Mutating an antibody Fv against a Streptomyces phosphopantetheine-binding protein

Target, the phosphopantetheine-binding protein (possibly one domain of it): MRNGGSLSRAQFERVFHRLLTAALAAQDVPEDGTTLADAGLDSFRTLALMMDMEEEFNFLWPATTMANATRSLSVTRLREEVWDLLERGES

Starting Fv, with heavy and light chains each numbered sequentially: VH: EVQLVQSGAEVKKPGASVKVSCEASGYTLNKYNINWVRQATGQGPEWMGWMILRYGLAGYAQKFQGRVTLTGDTSISTAYMELSSLRSEDTAVYYCARMDRTPGEFSYDGFALWGRGTLVTVSS VL: DIVMTQSPSILSASVGDRVTITCRASQTISDALAWYQQKPAEAPKLLIYKVSNLQSGVPSRFSGSGSGTEFTLTISSLQPDDFGIYYCQQLGPESLNFGQGTKVEIK

Predicted structure:
Amino acid sequence: MRNGGSLSRAQFERVFHRLLTAALAAQDVPEDGTTLADAGLDSFRTLALMMDMEEEFNFLWPATTMANATRSLSVTRLREEVWDLLERGES
Amino acid sequence: EVQLVQSGAEVKKPGASVKVSCEASGYTLNKYNINWVRQATGQGPEWMGWMILRYGLAGYAQKFQGRVTLTGDTSISTAYMELSSLRSEDTAVYYCARMDRTPGEFSYDGFALWGRGTLVTVSS
Amino acid sequence: DIVMTQSPSILSASVGDRVTITCRASQTISDALAWYQQKPAEAPKLLIYKVSNLQSGVPSRFSGSGSGTEFTLTISSLQPDDFGIYYCQQLGPESLNFGQGTKVEIK
Repeated sequence: MRNGGSLSRAQFERVFHRLLTAALAAQDVPEDGTTLADAGLDSFRTLALMMDMEEEFNFLWPATTMANATRSLSVTRLREEVWDLLERGES
Repeated sequence: EVQLVQSGAEVKKPGASVKVSCEASGYTLNKYNINWVRQATGQGPEWMGWMILRYGLAGYAQKFQGRVTLTGDTSISTAYMELSSLRSEDTAVYYCARMDRTPGEFSYDGFALWGRGTLVTVSS
Repeated sequence: DIVMTQSPSILSASVGDRVTITCRASQTISDALAWYQQKPAEAPKLLIYKVSNLQSGVPSRFSGSGSGTEFTLTISSLQPDDFGIYYCQQLGPESLNFGQGTKVEIK
């Protein structure tokens, strides 16, 4: 648990979208369903984003998730996977 | 204090393979992006590939695809570069280098930490 | 894939001169561009990262600029210790290629 309690969904979304838009160097959040690749992230920026999410939200990605992230992971799937990891406090 | 310690010089015959090690001293190598670069006498550096040990992820320069294999052992913070089917043109100093990134930034900073290099000589 | 081409190949200058080295990319690249100095029998030393950021411990006479396909390294007042070979490098996901080098000779 961060700060001794759970993040609200709204707080989580604000932080998530801030990290995502920084990685995209973009003004707006991409539409749900857009893949990270279609949103314009190359593999290095995708890895950087996912590592920053580990640090920001204090969890560890499974190695297979990191290996597959640059190809098919959508913005929606990424957001929900992070939220699911936070909901059960996996580190 | 923080170092990349490379294995010693090697002399090989054409057709053989070489495996060069790169051990992190003073820190853990697991999440860092370790790169391999070679440099023949009188020539510029030639990038060979990158690896992040923790995730088992590697990328290879097109020129070396199929001949170079990057591996690692996280328990001893060591990365390895293996180059196969050696030719005299592969005679060079082989470096490992850490590619750094500032957290929150999405461009890599460059190679601030280098090993001292490993001379590989390929001769009959 | 991306070729980095430096100019000039050899640069002769006197102590105190302002010198500029150019690096051109074969296509538009991001700001992930670095400059290195290499002395004989040593590994390259990082001088500048992300186009214009000075690496810790590097003298302030070194600076970098550029965008797109053209980038420069400038030494505002050349010192005897600055002789050597300078390399640019782009750091992208498909390749992390170096330029062919610029030798700086003190006249």

All structures and changes in binding described here come from computation, and none has been measured.

1. Heavy Ile52Val + Met99Phe + Glu105Ile + light Gly92Asp is predicted to be very damaging relative to the starting design, which remains the baseline. There, heavy Ile52 rests against target Met51 and heavy Met99 against target Phe44, so the mutant shortens one hydrophobic contact residue and stiffens another. It cannot be placed reliably on the target, which leaves the cause open.

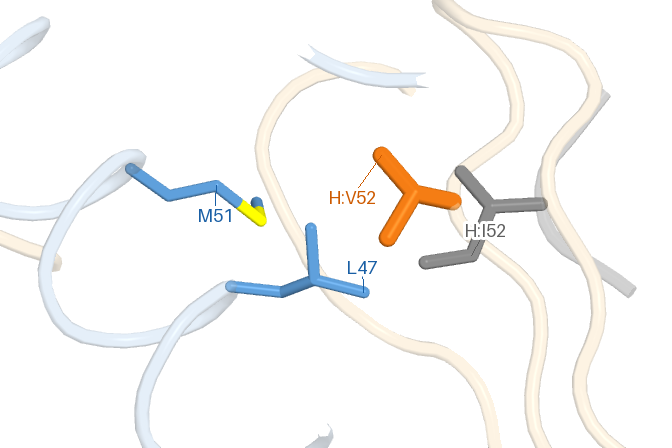
Heavy Ile52Val beside target Leu47 and Met51, with the old side chain gray, the new one orange and target residues blue. Here and below, any dashes link polar atoms that lie close in one sampled model; the description keeps to bonds found in a majority of the models.

2. Heavy Tyr55Glu + Phe106Val + light Gly92Asn + Leu96Trp is predicted to bind more weakly than the baseline. Heavy Glu55 stays against target Met66 but loses the tyrosine's contact with Met51 and its hydrogen bond to Glu54, an unpromising neighbour for another acid. Heavy Val106 only grazes target Ala22, whereas the phenylalanine also reached Ala23, Arg45, Ala48 and Leu49. The antibody sits differently too, so no single mutation can be blamed.

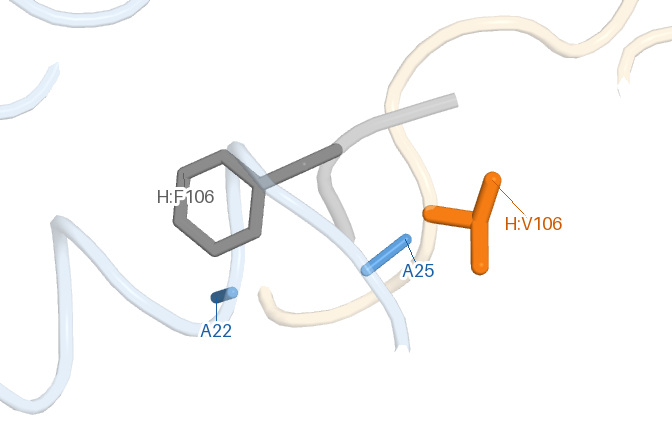
Heavy Phe106Val near target Ala22 and Ala25, with the old binder superimposed on the new pose.

3. Heavy Leu57Val alone is predicted to be highly damaging. The leucine, in CDR-H2, lies against target Ala67, and a shorter side chain that branches closer to the backbone may be unable to reach as well. That is only an inference, since the mutant yields no trustworthy binding geometry.

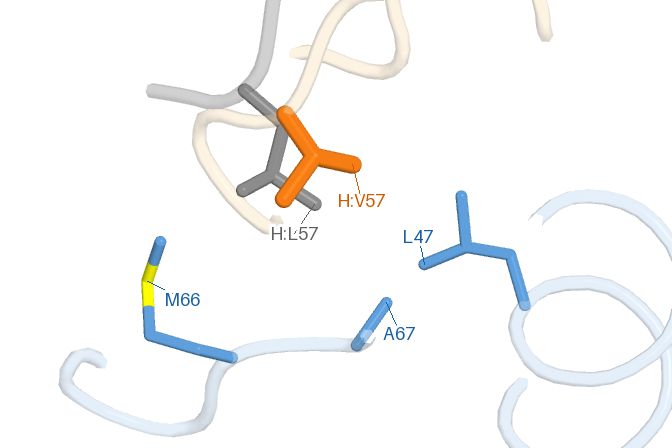
Heavy Leu57Val with target Leu47, Met66 and Ala67.

4. Heavy Phe106Ala is predicted to be advantageous and becomes the baseline. Despite its size, this CDR-H3 alanine still meets target Ala23, Ala48 and Leu49, keeps the backbone hydrogen bond to Arg45 and adds one to Asp52. Heavy Arg101 trades target Ala48 for Met51 and gains a salt bridge to Glu55, while heavy Arg54 replaces heavy Lys31 as the partner of target Glu54. Removing the ring probably lets the loop settle more snugly against these helices.

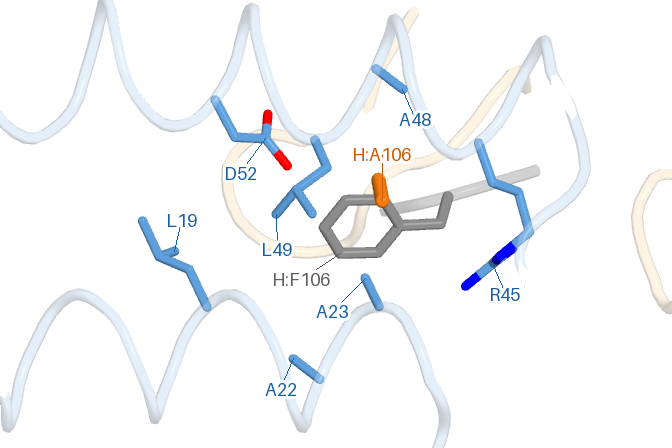
Heavy Phe106Ala among target Leu19, Ala22, Ala23, Arg45, Ala48, Leu49 and Asp52.

5. With heavy Thr102Ser + Gly104Leu + Tyr108Arg + light Pro93Ile, binding is predicted to be much weaker than for the new baseline. Heavy Tyr108 lay against target Phe44 and Arg45 and hydrogen-bonded to Asp42. The arginine abandons Phe44 and Asp42, bonds to the Ala22 backbone and stays beside the like-charged Arg45. Heavy Leu104 keeps its backbone bond to target Asp52, but the antibody moves, and heavy Arg101 loses its salt bridge to target Glu55.

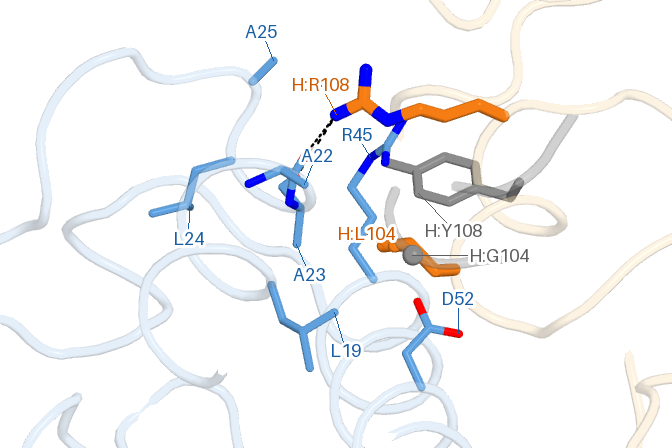
Heavy Tyr108Arg and Gly104Leu near target Ala22, Arg45 and Asp52, with the old binder overlaid on the new pose.

6. Heavy Ile52Leu + Tyr55Val + Thr102Ile + Tyr108Phe is predicted to be damaging. Heavy Phe108 gives up the hydrogen bond to target Asp42 and lies among Phe44, Leu47, Ala48 and Met51, a sensible setting for a nonpolar ring. In CDR-H2, however, Val55 cannot hydrogen-bond to target Glu54, Leu52 moves from target Met51 to Met66, and Leu57 loses Met66. These changes may outweigh any benefit from the ring.

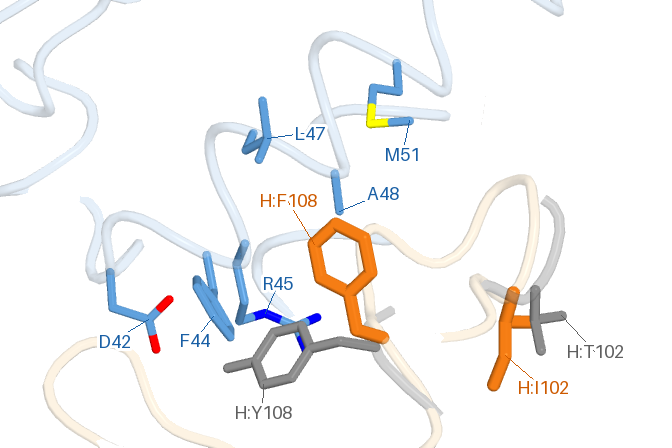
Heavy Tyr108Phe and Thr102Ile, shown with target Asp42, Phe44, Arg45, Leu47, Ala48 and Met51.

7. The single mutant heavy Leu57Tyr is predicted to bind far more weakly. In the baseline, the leucine fits among target Leu47, Met66 and Ala67, but tyrosine retains only Leu47. Heavy Tyr55 also leaves target Met66, and heavy Arg101 loses target Met51 and Glu55. Taken with the valine result, this suggests that the site needs leucine's particular shape.

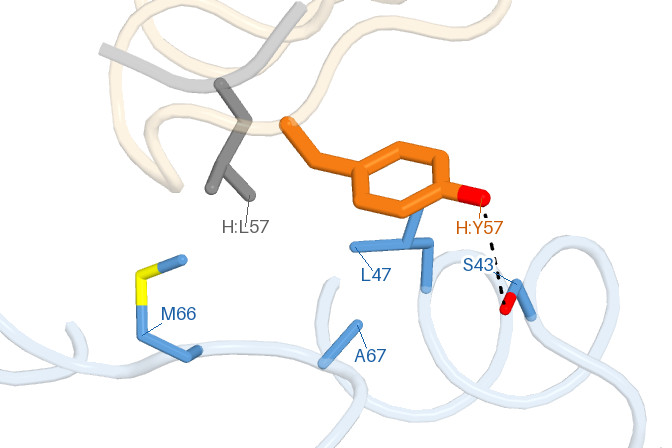
Heavy Leu57Tyr beside target Ser43, Leu47, Met66 and Ala67.

8. Heavy Ile52Leu + Leu57Phe + Ala106Asp + light Gly92Ser is predicted to be severely damaging. No dependable model of the complex emerges, so only the old contacts offer clues. Heavy Leu57 is again replaced, and heavy Asp106 would bring a negative charge close to target Ala23, Leu49 and the acidic Asp52. Either could be costly.

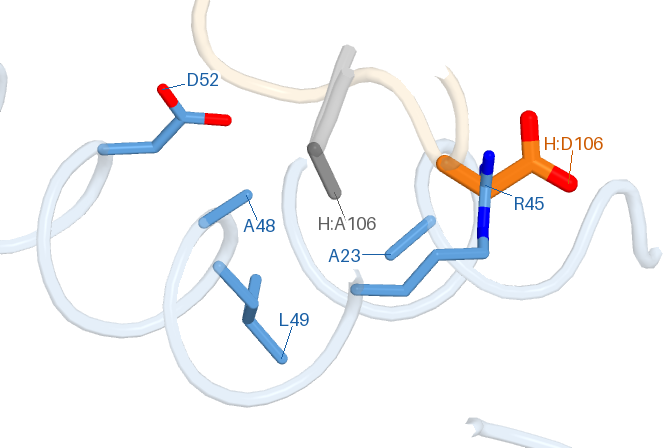
Heavy Ala106Asp near target Ala23, Arg45, Ala48, Leu49 and Asp52, with the mutant superimposed on the earlier design's pose.

9. For heavy Leu57Arg, the prediction is much weaker binding. Arginine keeps target Leu47 and hydrogen-bonds to the backbone of Met66 and Ala69, but loses leucine's nonpolar contact with Met66 and Ala67. In CDR-H3, Arg101 again lets go of target Met51 and Glu55, and Glu105 loses its backbone bond to target Asp52. New hydrogen bonds apparently cannot repay a poorer hydrophobic fit.

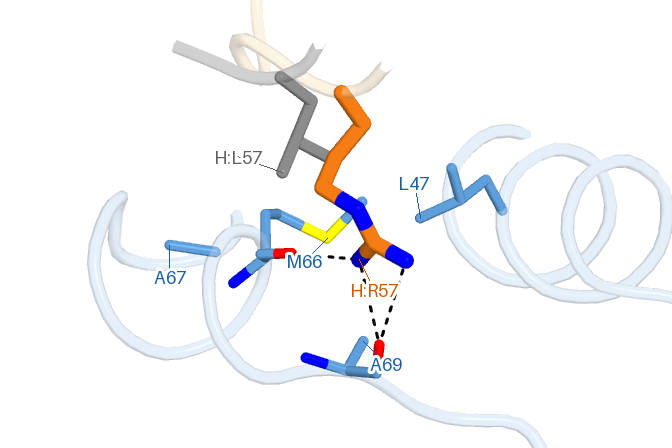
Heavy Leu57Arg with target Leu47, Met66, Ala67 and Ala69.

10. Heavy Lys31Arg + Ser107Asn + Tyr108Ser + light Gly92Ser is predicted to be very damaging. Heavy Arg31, in CDR-H1, forms a salt bridge to target Glu55, but heavy Arg101 loses its own, so the acid merely changes partners. Heavy Ser108 holds none of the tyrosine's contacts with target Asp42, Phe44 and Arg45, and the antibody reorients. Losing that ring is a plausible contributor.

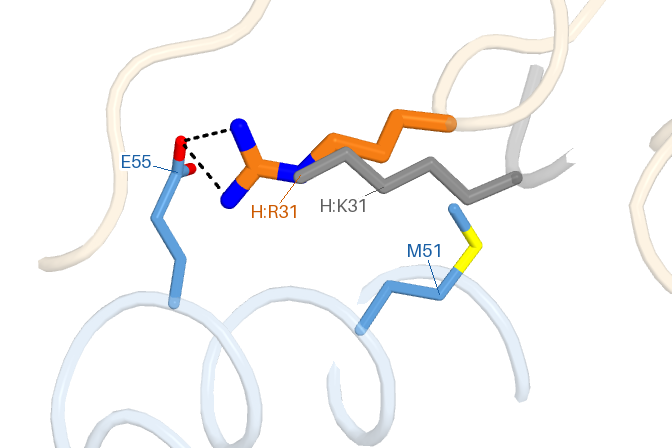
Heavy Lys31Arg near target Met51 and Glu55.

11. Heavy Arg101Leu + Tyr108Ala + light Gly92Arg + Leu96Phe is predicted to bind far more weakly. Leucine cannot reproduce the salt bridges from heavy Arg101 to target Asp52 and Glu55, and alanine removes the heavy-chain ring beside target Phe44. Light Leu96, another neighbour of Phe44, changes too. The mutant's placement is too uncertain to separate these effects.

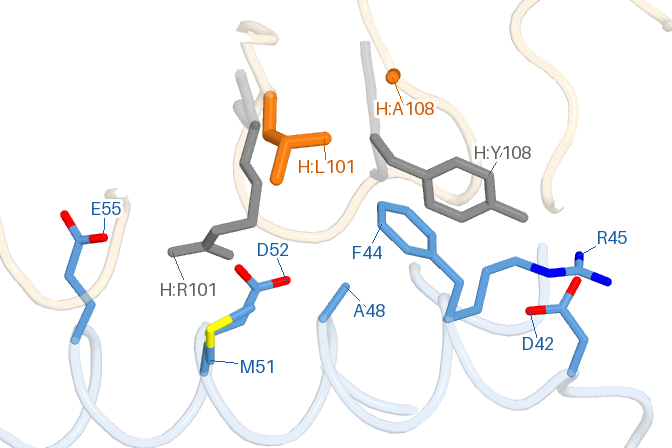
Heavy Arg101Leu and Tyr108Ala, shown with target Asp42, Phe44, Arg45, Ala48, Met51, Asp52 and Glu55.

12. Heavy Arg54Gln + Tyr108Phe + light Gly92Phe + Pro93Thr is predicted to be damaging. Heavy Arg54 paired with target Glu54, leaned on Leu60 and bonded to the Trp61 backbone, whereas neutral glutamine only brushes Leu60. Heavy Phe108 meets target Phe44 and Ala48, and light Phe92 reaches target Arg45. However, light Thr93 has a looser hold on target Asp42, and heavy Ala106 loses target Ala48 and Leu49, so the new contacts seem not to compensate.

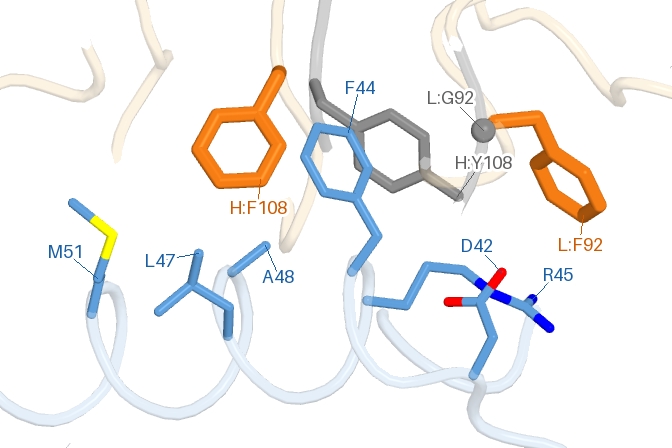
Heavy Tyr108Phe and light Gly92Phe, shown with target Asp42, Phe44, Arg45, Leu47, Ala48 and Met51.

13. Heavy Tyr55Phe + Leu57Trp + Gly104Arg + Glu105Gln is predicted to weaken binding greatly. Heavy Arg104 gains a salt bridge to target Glu56, and heavy Trp57 covers target Leu47, Met50 and Met66, though no longer Ala67. Heavy Phe55 lacks the hydroxyl that bonded to target Glu54 and also leaves Met66, while heavy Gln105 loses the backbone bond to target Asp52. Heavy Ile52 and Arg54 lose contacts too, suggesting that CDR-H2 is dislodged.

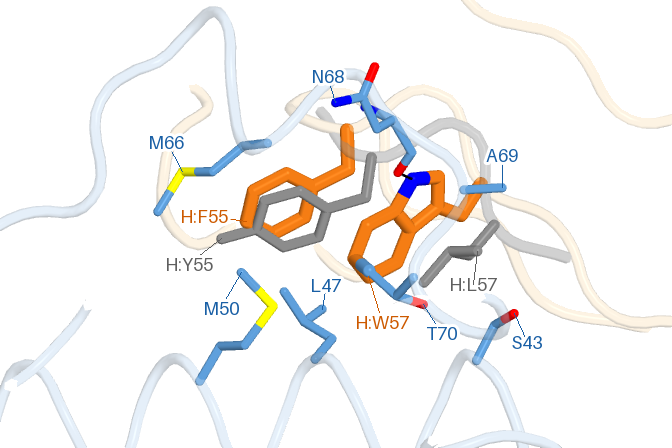
Heavy Leu57Trp and Tyr55Phe near target Leu47, Met50 and Met66, with the old binder overlaid on the new pose.

14. Heavy Arg54Gln + Ala58Thr + light Ser95Pro + Leu96Asn is predicted to be highly damaging. Heavy Arg54 again loses its charge, and light Leu96, which lay against target Phe44, becomes polar. The other two positions had no lasting target contact, though proline could reshape CDR-L3. Without a reliable binding geometry, these explanations stay tentative.

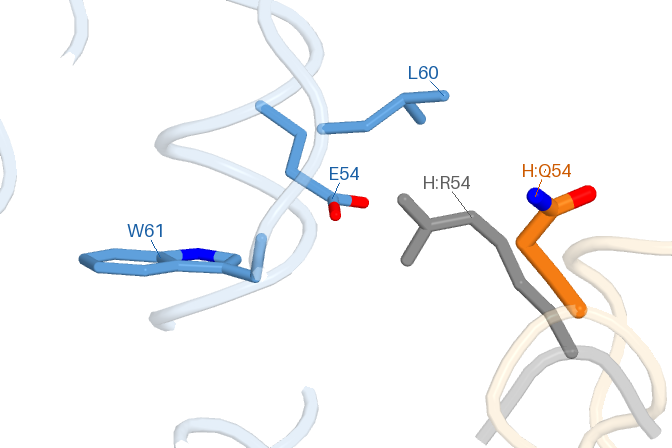
Heavy Arg54Gln beside target Glu54, Leu60 and Trp61.

15. Heavy Asn33Met + Pro103Arg + Tyr108Phe + light Gly92Tyr is predicted to bind more tightly, and all four mutations pass into the baseline. Proline hardly engaged the target, but heavy Arg103 lies along target Glu55, bonds to its backbone and forms a salt bridge with Glu56. Heavy Phe108 nestles among target Phe44, Leu47, Ala48 and Met51, light Tyr92 rests against target Asp42, and heavy Met33 just reaches target Leu47. Better charge pairing and nonpolar coverage may both help, but credit cannot be divided, and Tyr108Phe also appeared in mutants 6 and 12.

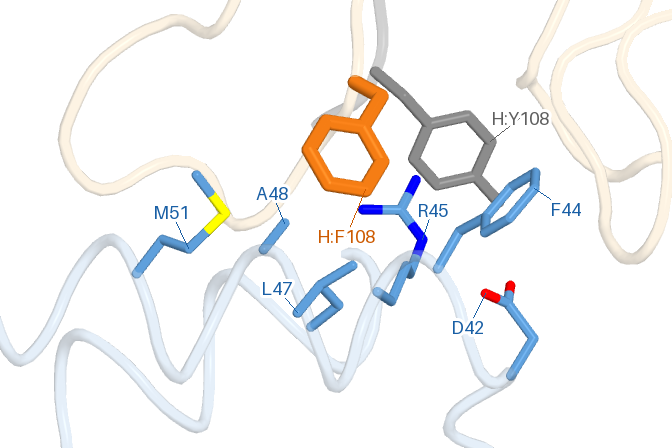
Heavy Tyr108Phe among target Asp42, Phe44, Arg45, Leu47, Ala48 and Met51.

16. Against this baseline, heavy Tyr55Trp + Arg101Tyr + light Tyr92Glu + Leu96Tyr is predicted to be damaging. Heavy Trp55 spreads over target Leu47, Met50, Met51, Glu54 and Met66, but without the hydrogen bond to Glu54. Heavy Tyr101 hydrogen-bonds to target Asp52 but forfeits both of arginine's salt bridges, although heavy Lys31 picks up target Glu55. Light Glu92 leaves the like-charged target Asp42, and light Asp31 loses its salt bridge to target Arg45. The extra aromatic surface seems a poor exchange for these polar interactions.

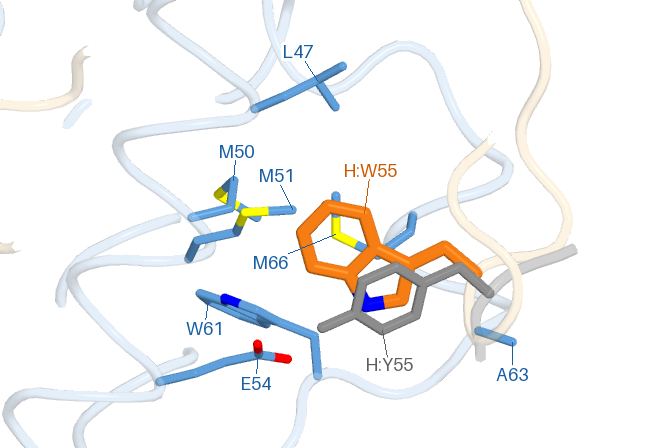
Heavy Tyr55Trp with target Leu47, Met50, Met51, Glu54, Trp61, Ala63 and Met66.

17. Heavy Arg54Ile + Thr102Arg + Ala106Tyr + light Pro93Val is predicted to bind much more weakly. Heavy Tyr106 touches more of the target, including Leu19 and Ala22, but loses alanine's backbone bonds to Arg45 and Asp52. Heavy Glu105 loses its bond to Asp52 as well, consistent with a ring holding the loop away. Light Val93 gives up target Phe44, while heavy Ile54 keeps target Leu60 and heavy Arg102 only skims target Asp52.

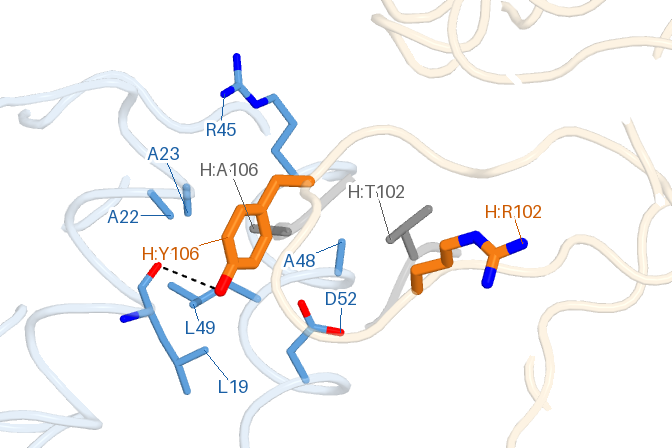
Heavy Ala106Tyr and Thr102Arg near target Leu19, Ala22, Ala23, Arg45, Ala48, Leu49 and Asp52.

The best design is mutant 15, carrying heavy Asn33Met + Pro103Arg + Phe106Ala + Tyr108Phe + light Gly92Tyr. It is predicted to bind much more tightly than the starting Fv, with moderate confidence in the modelled interface.

Final sequence: VH: EVQLVQSGAEVKKPGASVKVSCEASGYTLNKYMINWVRQATGQGPEWMGWMILRYGLAGYAQKFQGRVTLTGDTSISTAYMELSSLRSEDTAVYYCARMDRTRGEASFDGFALWGRGTLVTVSS VL: DIVMTQSPSILSASVGDRVTITCRASQTISDALAWYQQKPAEAPKLLIYKVSNLQSGVPSRFSGSGSGTEFTLTISSLQPDDFGIYYCQQLYPESLNFGQGTKVEIK

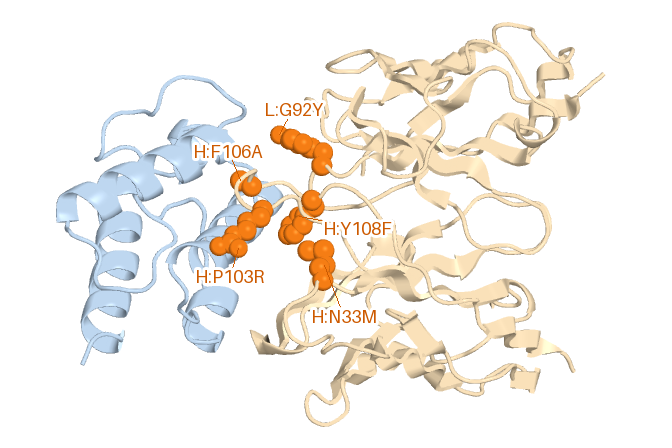
The final complex, with the target pale blue, the binder pale orange and side chains that differ from the start as orange spheres.

The predictions favor a binder that covers this target's hydrophobic face while pairing with the charges around it. Target Phe44, Leu47, Ala48 and Met51 suit an aromatic ring at heavy 108, supported by heavy Trp50 and Ile52 and light Pro93 and Leu96. Target Met66 and Ala67 favor leucine at heavy 57, with heavy Tyr55 alongside bonding to target Glu54. The acidic stretch of target Asp52, Glu55 and Glu56 suits arginines at heavy 101 and 103, while light Asp31 pairs with target Arg45. At heavy 106, the small alanine is favored, probably because it lets the CDR-H3 backbone bond to target Arg45 and Asp52.

The clearest thing to avoid is replacing heavy Leu57, where shorter, aromatic and charged substitutes are each predicted to be very damaging on their own. Bulk at heavy 106 is also disfavored. On the weaker evidence of combined mutations, so are an acid at heavy 106 and loss of the ring at heavy 108, the tyrosine at heavy 55 or the charge at heavy 101. Throughout, a new contact is worth weighing against those it displaces.